The target was a portion of a signal-transducing histidine kinase. The site lay along a helical stretch of its surface and the strands and loops beside it, a mix of charged and hydrophobic side chains.

Target sequence: MEDKYFYRKIIDEIPLPVYVFQDGDLMFFNQAFVEYSRYNRDELKGVNFLDLIHPAYRDTLVAQTRLALSGQHKNLPPEPEIQVLRKNGEARWVRISPRIIEYNGQPAVLGVVADVTEYKHS

Starting nanobody: QVQLVESGGGLVQAGGSLRLSCAASRSSFGIVAMGWYRQAPGKQRELVADILRNGNTNYADSVKGRFTIARDNAKNTAYLQMNSLKPEDTAVYYCNAAHSRSPFRGLWGQGTQVTVSS

Structure prediction before any mutation:
């Protein structure tokens, strides 16, 4: 049986932001997420996940999450692209790769983030 | 605390029409999405129609072209116009809404029975 410390170390070495989102809260985030967001870990523990989303995309995220939780995946893009905000207010385009998982006996969203801002200037 | 009030169900003959209403009480954070799910006996609850506050809609394939969803954002009220009703549309219809701070905690109405006789 592998040590919880070892799994945490692996996840923190992943170079892409990884998160788990439930009930508006970040239940989990790796080191790459901390660095990308420009918040420190204590700040992220108190943040509403939607505050990290550019206001123009918050409703889209709520609607897509609600449909995904209801099993309506065929009506959803598999890797949606939205804008997010860093702590300093800088907007970035990201592609999200979400999956519904179980966390503490309830549905949650596991996501991986890729910055695609350079590709939006064409 | 947001509450949902549903109305408009009933008994109708096949080919007929019904209009459902769902009003959400005022909320500090606004209502991002409103819609209907339905559940027939022995079946799982399924999406019927959904509408965002920006007007974007989503429909189940089985109701496209027959049902129309609309909303009045000022009144936090959604309407489902159900035309060309079929016996297969018989179900309890549940209003569902989500406000901007909690996409995981959908608000559910108590449900209204729609019965379509042949």
């Amino acid at each position: 049986m592998e040590d919880k410390y070892f799994y945490r170390k692996i996840i923190d070495e992943i170079p892409l932001p990884v998160y788990v989102f439930q009930d508006g809260d970040l239940m989990f985030f790796n080191q790459a997420f901390v660095e990308y967001s420009r918040y420190n870990r204590d700040e992220l523990k108190g943040v509403n996940f939607l505050d990290l989303i550019h206001p123009a995309y918050r409703d889209t995220l709520v609607a897509q999450t609600r449909l995904a939780l209801s099993g309506q995946h065929k009506n959803l893009p598999p890797e949606p692209e939205i804008q997010v905000l860093r702590k300093n207010g800088e907007a970035r385009w990201v592609r999200i790769s979400p999956r519904i998982i179980e966390y503490n006996g309830q549905p949650a969203v596991l996501g991986v983030v890729a910055d695609v801002t350079e590709y939006k200037h064409s | 605390q947001v509450q949902l009030v549903e109305s408009g169900g009933g008994l109708v003959q096949a080919g007929g029409s019904l209009r459902l209403s769902c009003a959400a009480s005022r909320s500090s954070f606004g209502i991002v999405a409103m819609g209907w799910y339905r559940q027939a006996p022995g079946k799982q609850r399924e999406l019927v129609a959904d509408i965002l506050r920006n007007g974007n809609t989503n429909y189940a394939d089985s109701v496209k072209g027959r049902f129309t969803i609309a909303r009045d954002n000022a009144k936090n009220t959604a309407y489902l116009q159900m035309n060309s009703l079929k016996p297969e549309d018989t179900a309890v219809y549940y209003c569902n809404a989500a406000h901007s701070r909690s996409p995981f905690r959908g608000l559910w109405g108590q449900g209204t029975q729609v019965t379509v006789s042949s």

Residues are numbered sequentially along each chain, not by an antibody scheme. All structures and effects on binding described here were computed, not measured.

At the outset, the binder's Asp50, Arg53 and Arg105 formed salt bridges with the target's Arg66, Asp59 and Asp23, respectively. Each round edited the nanobody, starting from the best design so far.

## Round 1: positions 98 and 103

Ala98→Phe/Pro103→Ile changed two residues in CDR3, the third binding loop. Ala98 had grazed the target's Val62 and Arg66, while Pro103 rested on Val62 and Thr65. The pair came out far behind in the prediction. No reliable binding arrangement emerged. Added bulk or the loss of proline's rigidity could have been responsible.

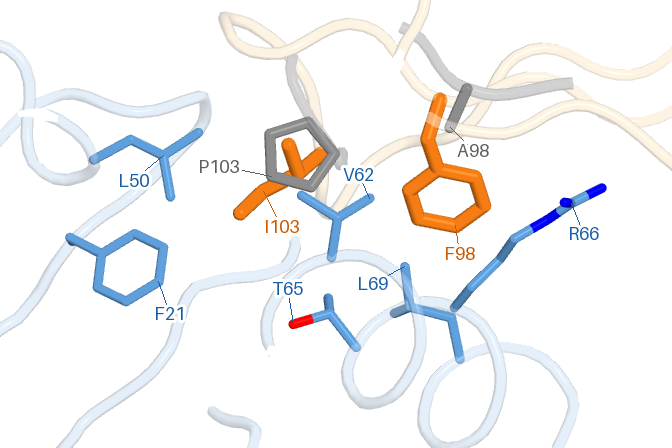
Ala98→Phe/Pro103→Ile, with old side chains gray, new ones orange and the target's Phe21, Val62, Thr65 and Arg66 among the blue residues. In every panel, a dashed line is a polar contact in that particular model; the text goes by what most predictions agree on, which may be fewer bonds.

## Round 2: positions 100 and 101

Ser100→Tyr/Arg101→Ser replaced CDR3 residues with faint target contacts: Ser100 with Leu50 and Val62, Arg101 with Gly24, Asn48 and Leu50. Computed binding went up, and both edits were kept. Tyr100 lay against the target's Asn48 and Leu50 and hydrogen-bonded to Asn48 and Asp51, while Ser101 made no lasting contact. Tyrosine's reach plausibly helped, but so might removing the arginine.

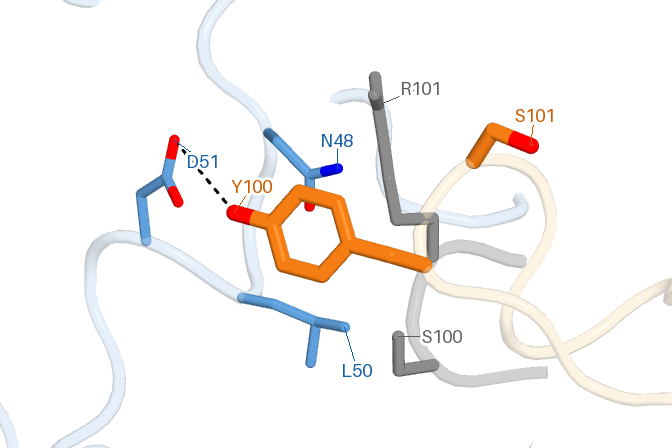
Ser100→Tyr/Arg101→Ser beside the target's Asn48, Leu50 and Asp51.

## Round 3: positions 104 and 106

In Phe104→Gly/Gly106→Thr, the outgoing phenylalanine had covered the target's Phe21, Asp23, Gly24, Leu61, Val62 and Thr65, whereas Gly106 only brushed Asp23 and Arg66. The calculation strongly disfavored the pair and could not place it with confidence. Removing the side chain at 104 may have left a gap, or threonine may have strained the loop.

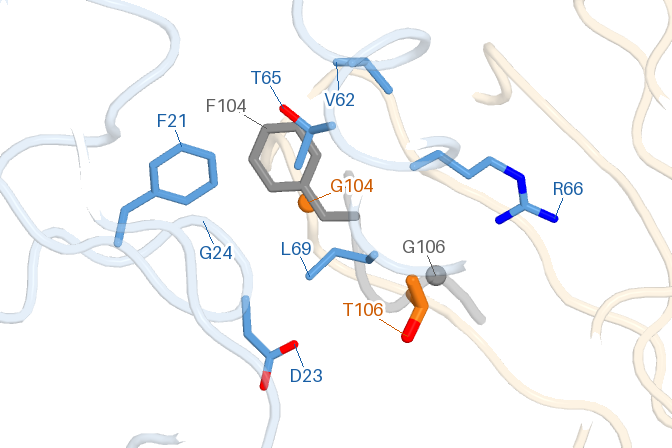
Phe104→Gly/Gly106→Thr near the target's Phe21, Asp23, Thr65 and Arg66.

## Round 4: positions 103 and 104

Pro103→Glu/Phe104→Leu altered the same phenylalanine and its neighbor, which now sat against the target's Asp23, Gly24 and Leu50. Computed binding fell sharply, with no dependable model of the complex. Glutamate near the target's Asp23 might have been repelled, though leucine's part was not separated.

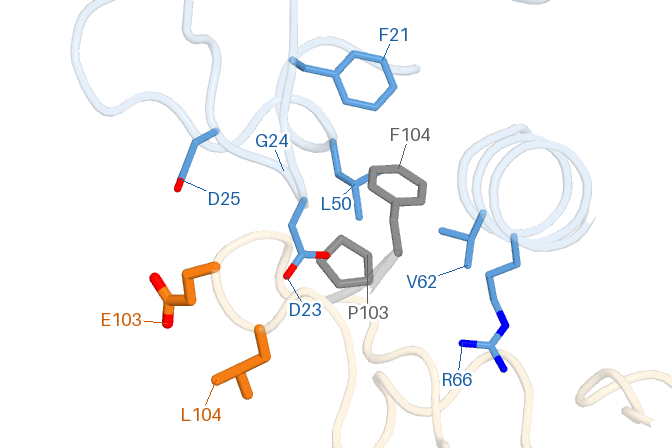
Pro103→Glu/Phe104→Leu laid onto the earlier design's pose, near the target's Phe21, Asp23, Asp25 and Leu50.

## Round 5: positions 58 and 98

Asn58→His/Ala98→Tyr put rings in CDR2 and CDR3. The binder's Asn58 had touched the target's Leu67, and Ala98 its Arg66. This variant finished far behind in the prediction. Its placement was uncertain, leaving no contacts to show which edit was at fault.

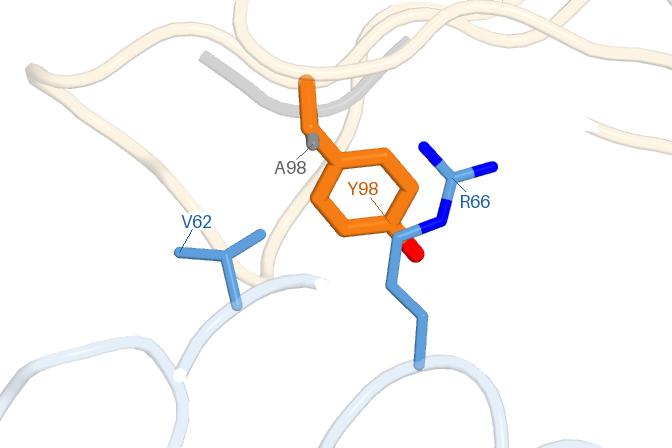
Ala98→Tyr beside the target's Val62 and Arg66.

## Round 6: position 102

Ser102→Tyr replaced a CDR3 serine that hydrogen-bonded to the target's Asp23. Computed binding went down. Tyrosine found no stable partner, suggesting that the short serine held its hydroxyl at the acid in a way the longer side chain could not.

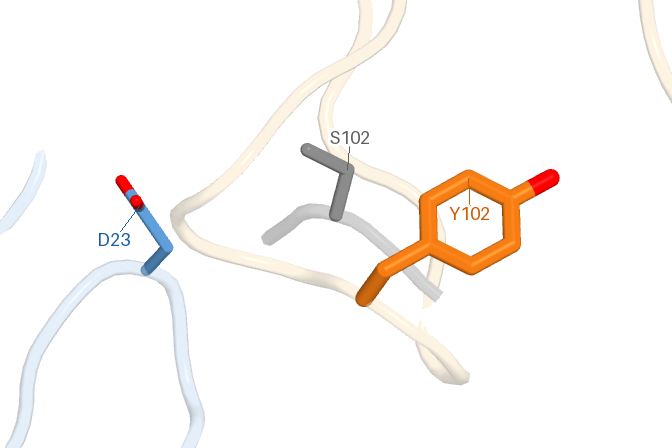
Ser102→Tyr with the target's Asp23.

## Round 7: positions 33 and 100

Ala33→Ser/Tyr100→Ser changed a CDR1 alanine lying against the target's Arg66 and the tyrosine engaging its Asn48, Leu50 and Asp51. The calculation disfavored the pair. Both serines made only glancing contact, and the salt bridge from the binder's Asp50 to the target's Arg66 disappeared. Either loosened patch could have explained the decline.

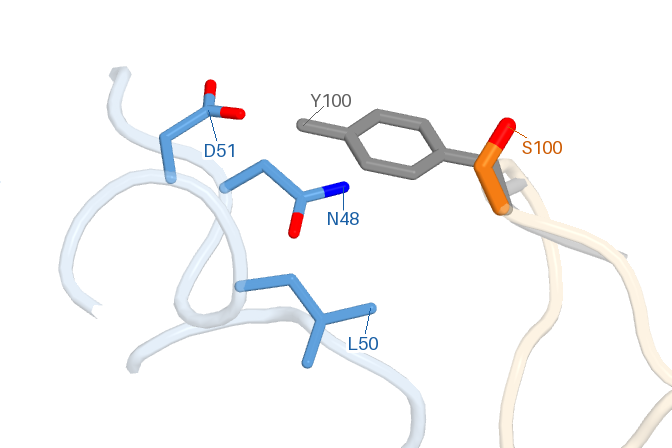
Tyr100→Ser near the target's Asn48, Leu50 and Asp51.

## Round 8: positions 102 and 105

Ser102→Phe/Arg105→Lys involved two CDR3 residues hydrogen-bonded to the target's Asp23, the arginine through a backbone bond. The variant came out behind in the prediction. Lys105 preserved the arginine's contacts, but Phe102 hardly reached Asp23. As in round 6, losing the serine's bond was the likely cost.

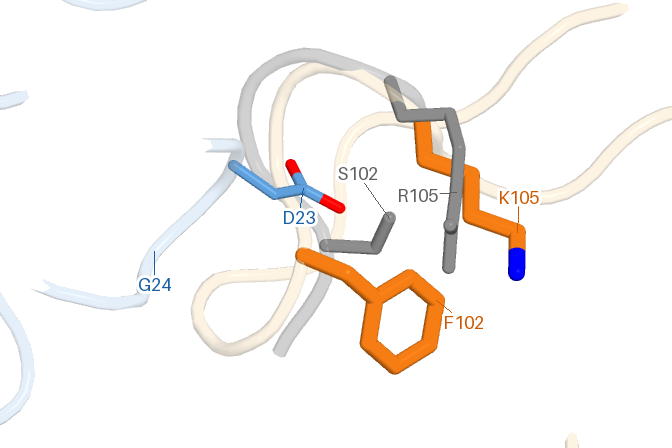
Ser102→Phe/Arg105→Lys beside the target's Asp23 and Gly24.

## Round 9: positions 99 and 104

His99→Thr/Phe104→Thr swapped a CDR3 histidine with no persistent target contact and the phenylalanine spread between the target's Phe21 and Thr65. The calculation favored the pair, and both were carried forward. Thr104 added hydrogen bonds to the side chain and backbone of the target's Asp23 and nestled against Thr65 and Leu69. Its hydroxyl, absent from the glycine and leucine tried earlier, probably suited this acidic loop. Thr99 made no steady contact, but an indirect contribution remained possible.

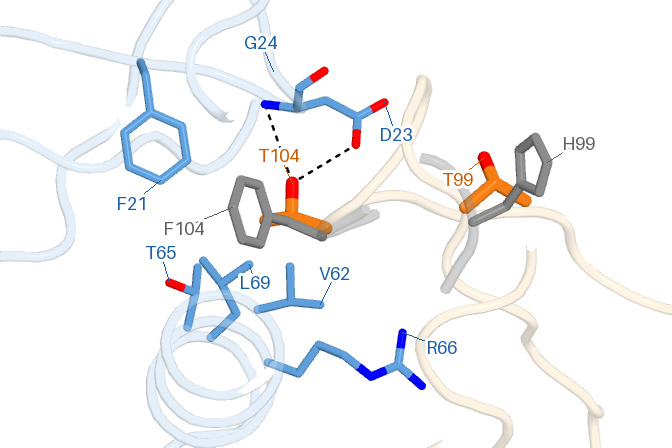
His99→Thr/Phe104→Thr near the target's Phe21, Asp23, Thr65 and Leu69.

## Round 10: positions 100 and 103

Tyr100→Ile/Pro103→Ile replaced the tyrosine touching the target's Asn48, Leu50, Asp51 and Arg58, and the proline against its Asp23, Gly24 and Leu50. Computed binding dropped. Ile100 retained only Leu50, while Ile103 met Phe21, Leu50, Val62 and Thr65. The binder's Ser102 lost its bond to Asp23, so the new hydrophobic contacts may have come at the expense of loop geometry.

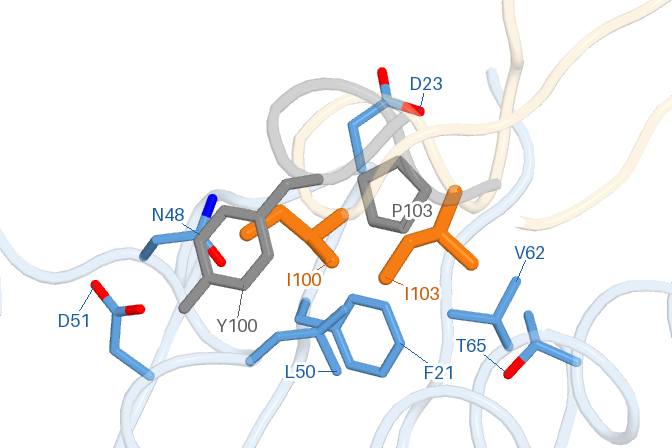
Tyr100→Ile/Pro103→Ile among the target's Phe21, Asp23, Leu50 and Val62.

## Round 11: position 98

Ala98→Phe, this time alone, enlarged a residue resting on the target's Arg66. It came out ahead in the prediction and joined the best design so far. The ring lay against the target's Arg66 and Leu69, probably gaining from arginine's flat end and leucine's hydrophobic surface. The nanobody also shifted: its Tyr100 bonded to the target's Asp59, and its Ala33 and Asn96 loosened from Arg66. The round 1 result therefore likely reflected the accompanying edit or the earlier loop sequence.

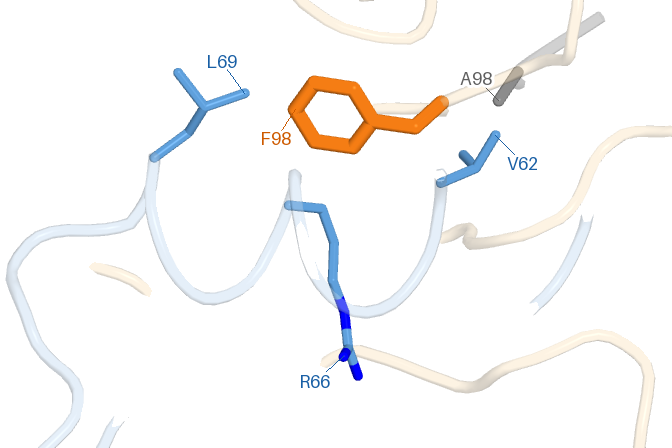
Ala98→Phe with the target's Val62, Arg66 and Leu69.

## Round 12: position 33

Ala33→Tyr placed a ring where the CDR1 alanine now only skimmed the target's Arg66. Computed binding plunged, and no credible complex was found. There was probably too little room beside that arginine, which the binder's Asp50, Leu52 and Phe98 already surrounded.

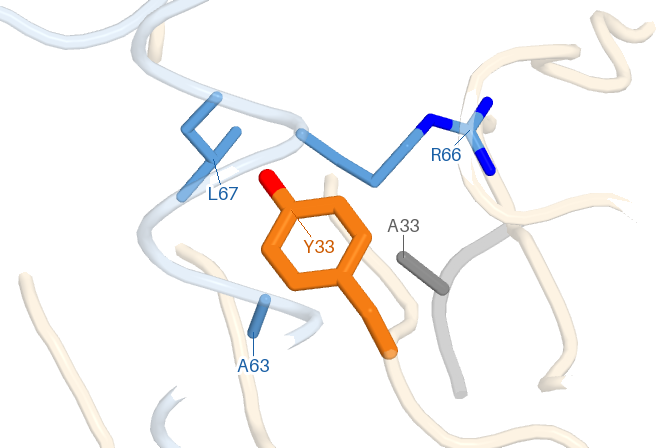
Ala33→Tyr near the target's Ala63, Arg66 and Leu67.

## Round 13: position 101

Ser101→Arg restored the original residue where serine lightly touched the target's Asp23 and Gly24. The calculation disfavored the reversal. Arginine's contacts were just as faint, so they did not explain the result, but it suggested that Ser101 had contributed in round 2.

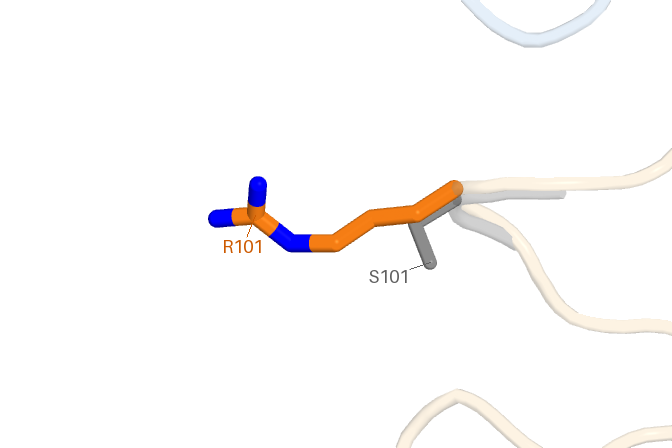
Ser101→Arg, with no target residue close enough to be drawn.

## Round 14: positions 32 and 52

Val32→Gly/Leu52→Gly removed side chains from CDR1 and CDR2. Val32 had leaned on the target's Asp59 and Val62, and Leu52 on its Ala63 and Arg66. The pair fell far behind in the prediction, without a trustworthy docked structure. Lost packing along the helix was a likely cause, perhaps compounded by glycine's flexibility.

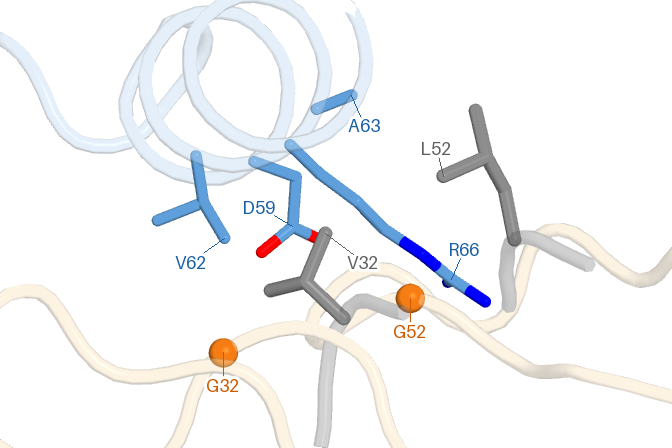
Val32→Gly/Leu52→Gly facing the target's Asp59, Val62, Ala63 and Arg66.

## Round 15: position 100

Tyr100→Ile, now alone, replaced a ring that contacted the target's Leu50, Arg58 and Asp59 and hydrogen-bonded to the last. Computed binding was essentially unchanged, and tyrosine stayed. Isoleucine kept Leu50 and Arg58, suggesting that packing mattered more here than the hydrogen bond. This also cast suspicion on Pro103→Ile in round 10, although the background had changed.

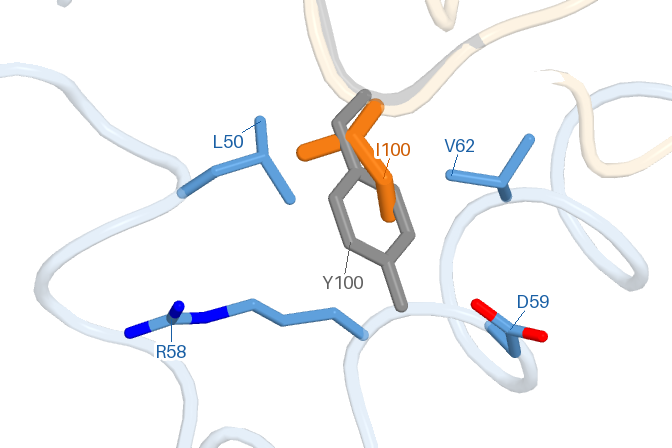
Tyr100→Ile near the target's Leu50, Arg58, Asp59 and Val62.

## Round 16: position 101

Ser101→Tyr put an aromatic residue at the serine's marginal contact with the target's Asp23 and Gly24. The calculation heavily disfavored it. Tyrosine merely brushed those residues and Asn48, while the binder's Leu52 came off the target's Arg66. The contacts hardly accounted for so large a loss; bulk may have disturbed the loop.

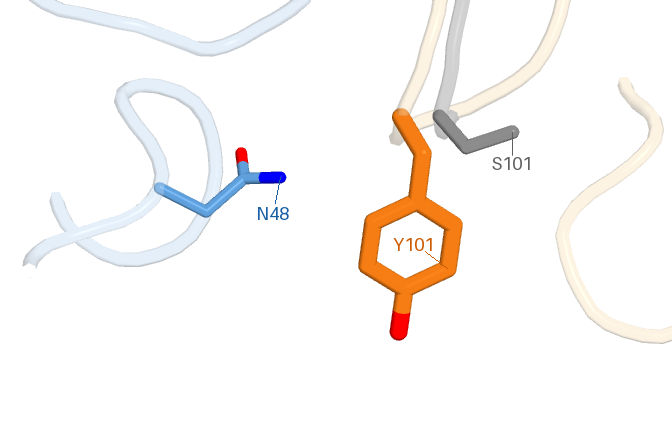
Ser101→Tyr beside the target's Asn48.

## Round 17: position 102

Ser102→Gly removed the side chain at the position bonded to the target's Asp23. Computed binding went down steeply, and the nanobody could not be positioned reliably. Since both larger and smaller replacements had now lost ground, serine's well-placed hydroxyl seemed to be what counted.

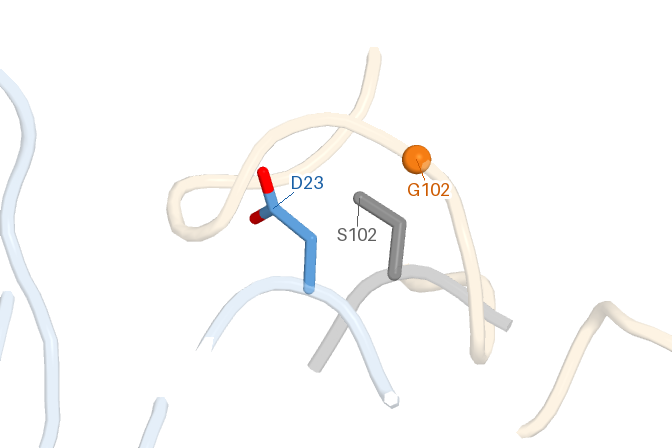
Ser102→Gly with the target's Asp23.

## Round 18: positions 58 and 101

Asn58→Gln/Ser101→Lys lengthened two peripheral residues. The binder's Asn58 had grazed the target's Arg66 and Leu67, and Ser101 its Asp23 and Gly24. The variant came out far behind in the prediction. Gln58 settled on Leu67 and Lys101 made little contact, while the binder's Leu47, Leu52 and Tyr100 each lost a target contact. This fitted a preference for a small residue at 101, though glutamine could have shared the blame.

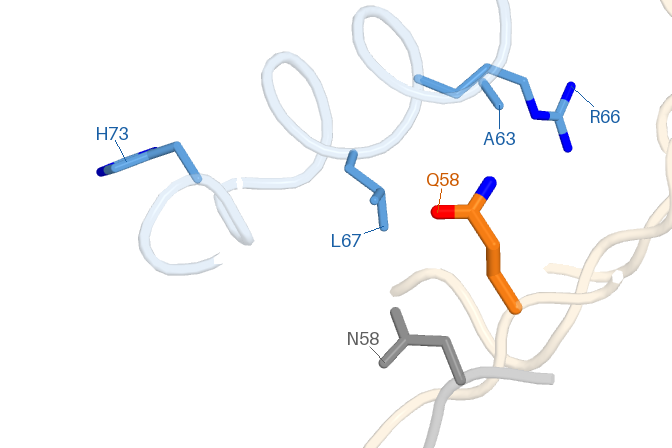
Asn58→Gln near the target's Ala63, Arg66, Leu67 and His73.

## Round 19: positions 102 and 105

Ser102→Leu/Arg105→Leu replaced two partners of the target's Asp23: the hydrogen-bonding serine and the arginine, which now formed a salt bridge with it and also touched Gln106. The pair was strongly disfavored by the calculation, and no convincing complex resulted. Leucines could supply neither hydroxyl nor charge, probably leaving the acid poorly matched.

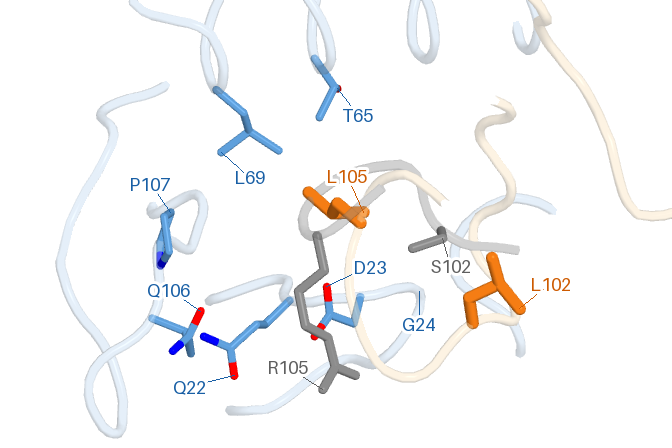
Ser102→Leu/Arg105→Leu near the target's Gln22, Asp23, Gln106 and Pro107.

## The resulting design

The best design overall came from round 11 and carried Ala98→Phe/His99→Thr/Ser100→Tyr/Arg101→Ser/Phe104→Thr. Its interface was modelled with confidence, and it stood far ahead of the start in predicted binding.

Final sequence: QVQLVESGGGLVQAGGSLRLSCAASRSSFGIVAMGWYRQAPGKQRELVADILRNGNTNYADSVKGRFTIARDNAKNTAYLQMNSLKPEDTAVYYCNAFTYSSPTRGLWGQGTQVTVSS

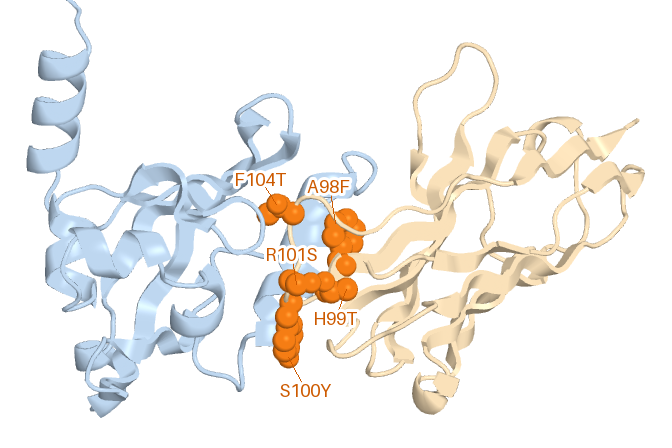
The whole final complex, with the target pale blue, the binder pale orange and side chains that differ from the start as orange spheres.

The predictions favored polar partners around the target's Asp23: serine at binder position 102, threonine at 104 and a retained arginine at 105. Along the target's helix they favored packing, with Phe98 on Arg66 and Leu69, tyrosine or isoleucine at 100 on Leu50 and Arg58, and Val32 and Leu52 left in place. The binder's Asp50 and Arg53 supplied salt bridges to the target's Arg66 and Asp59, and its Asp61 another to Lys74, though none of these was edited.

The calculations argued against replacing the binder's Ser102, putting large side chains at 33 or 101, or reducing 32 and 52 together to glycine. Keeping Pro103 also looked prudent, although it was only ever changed alongside another residue.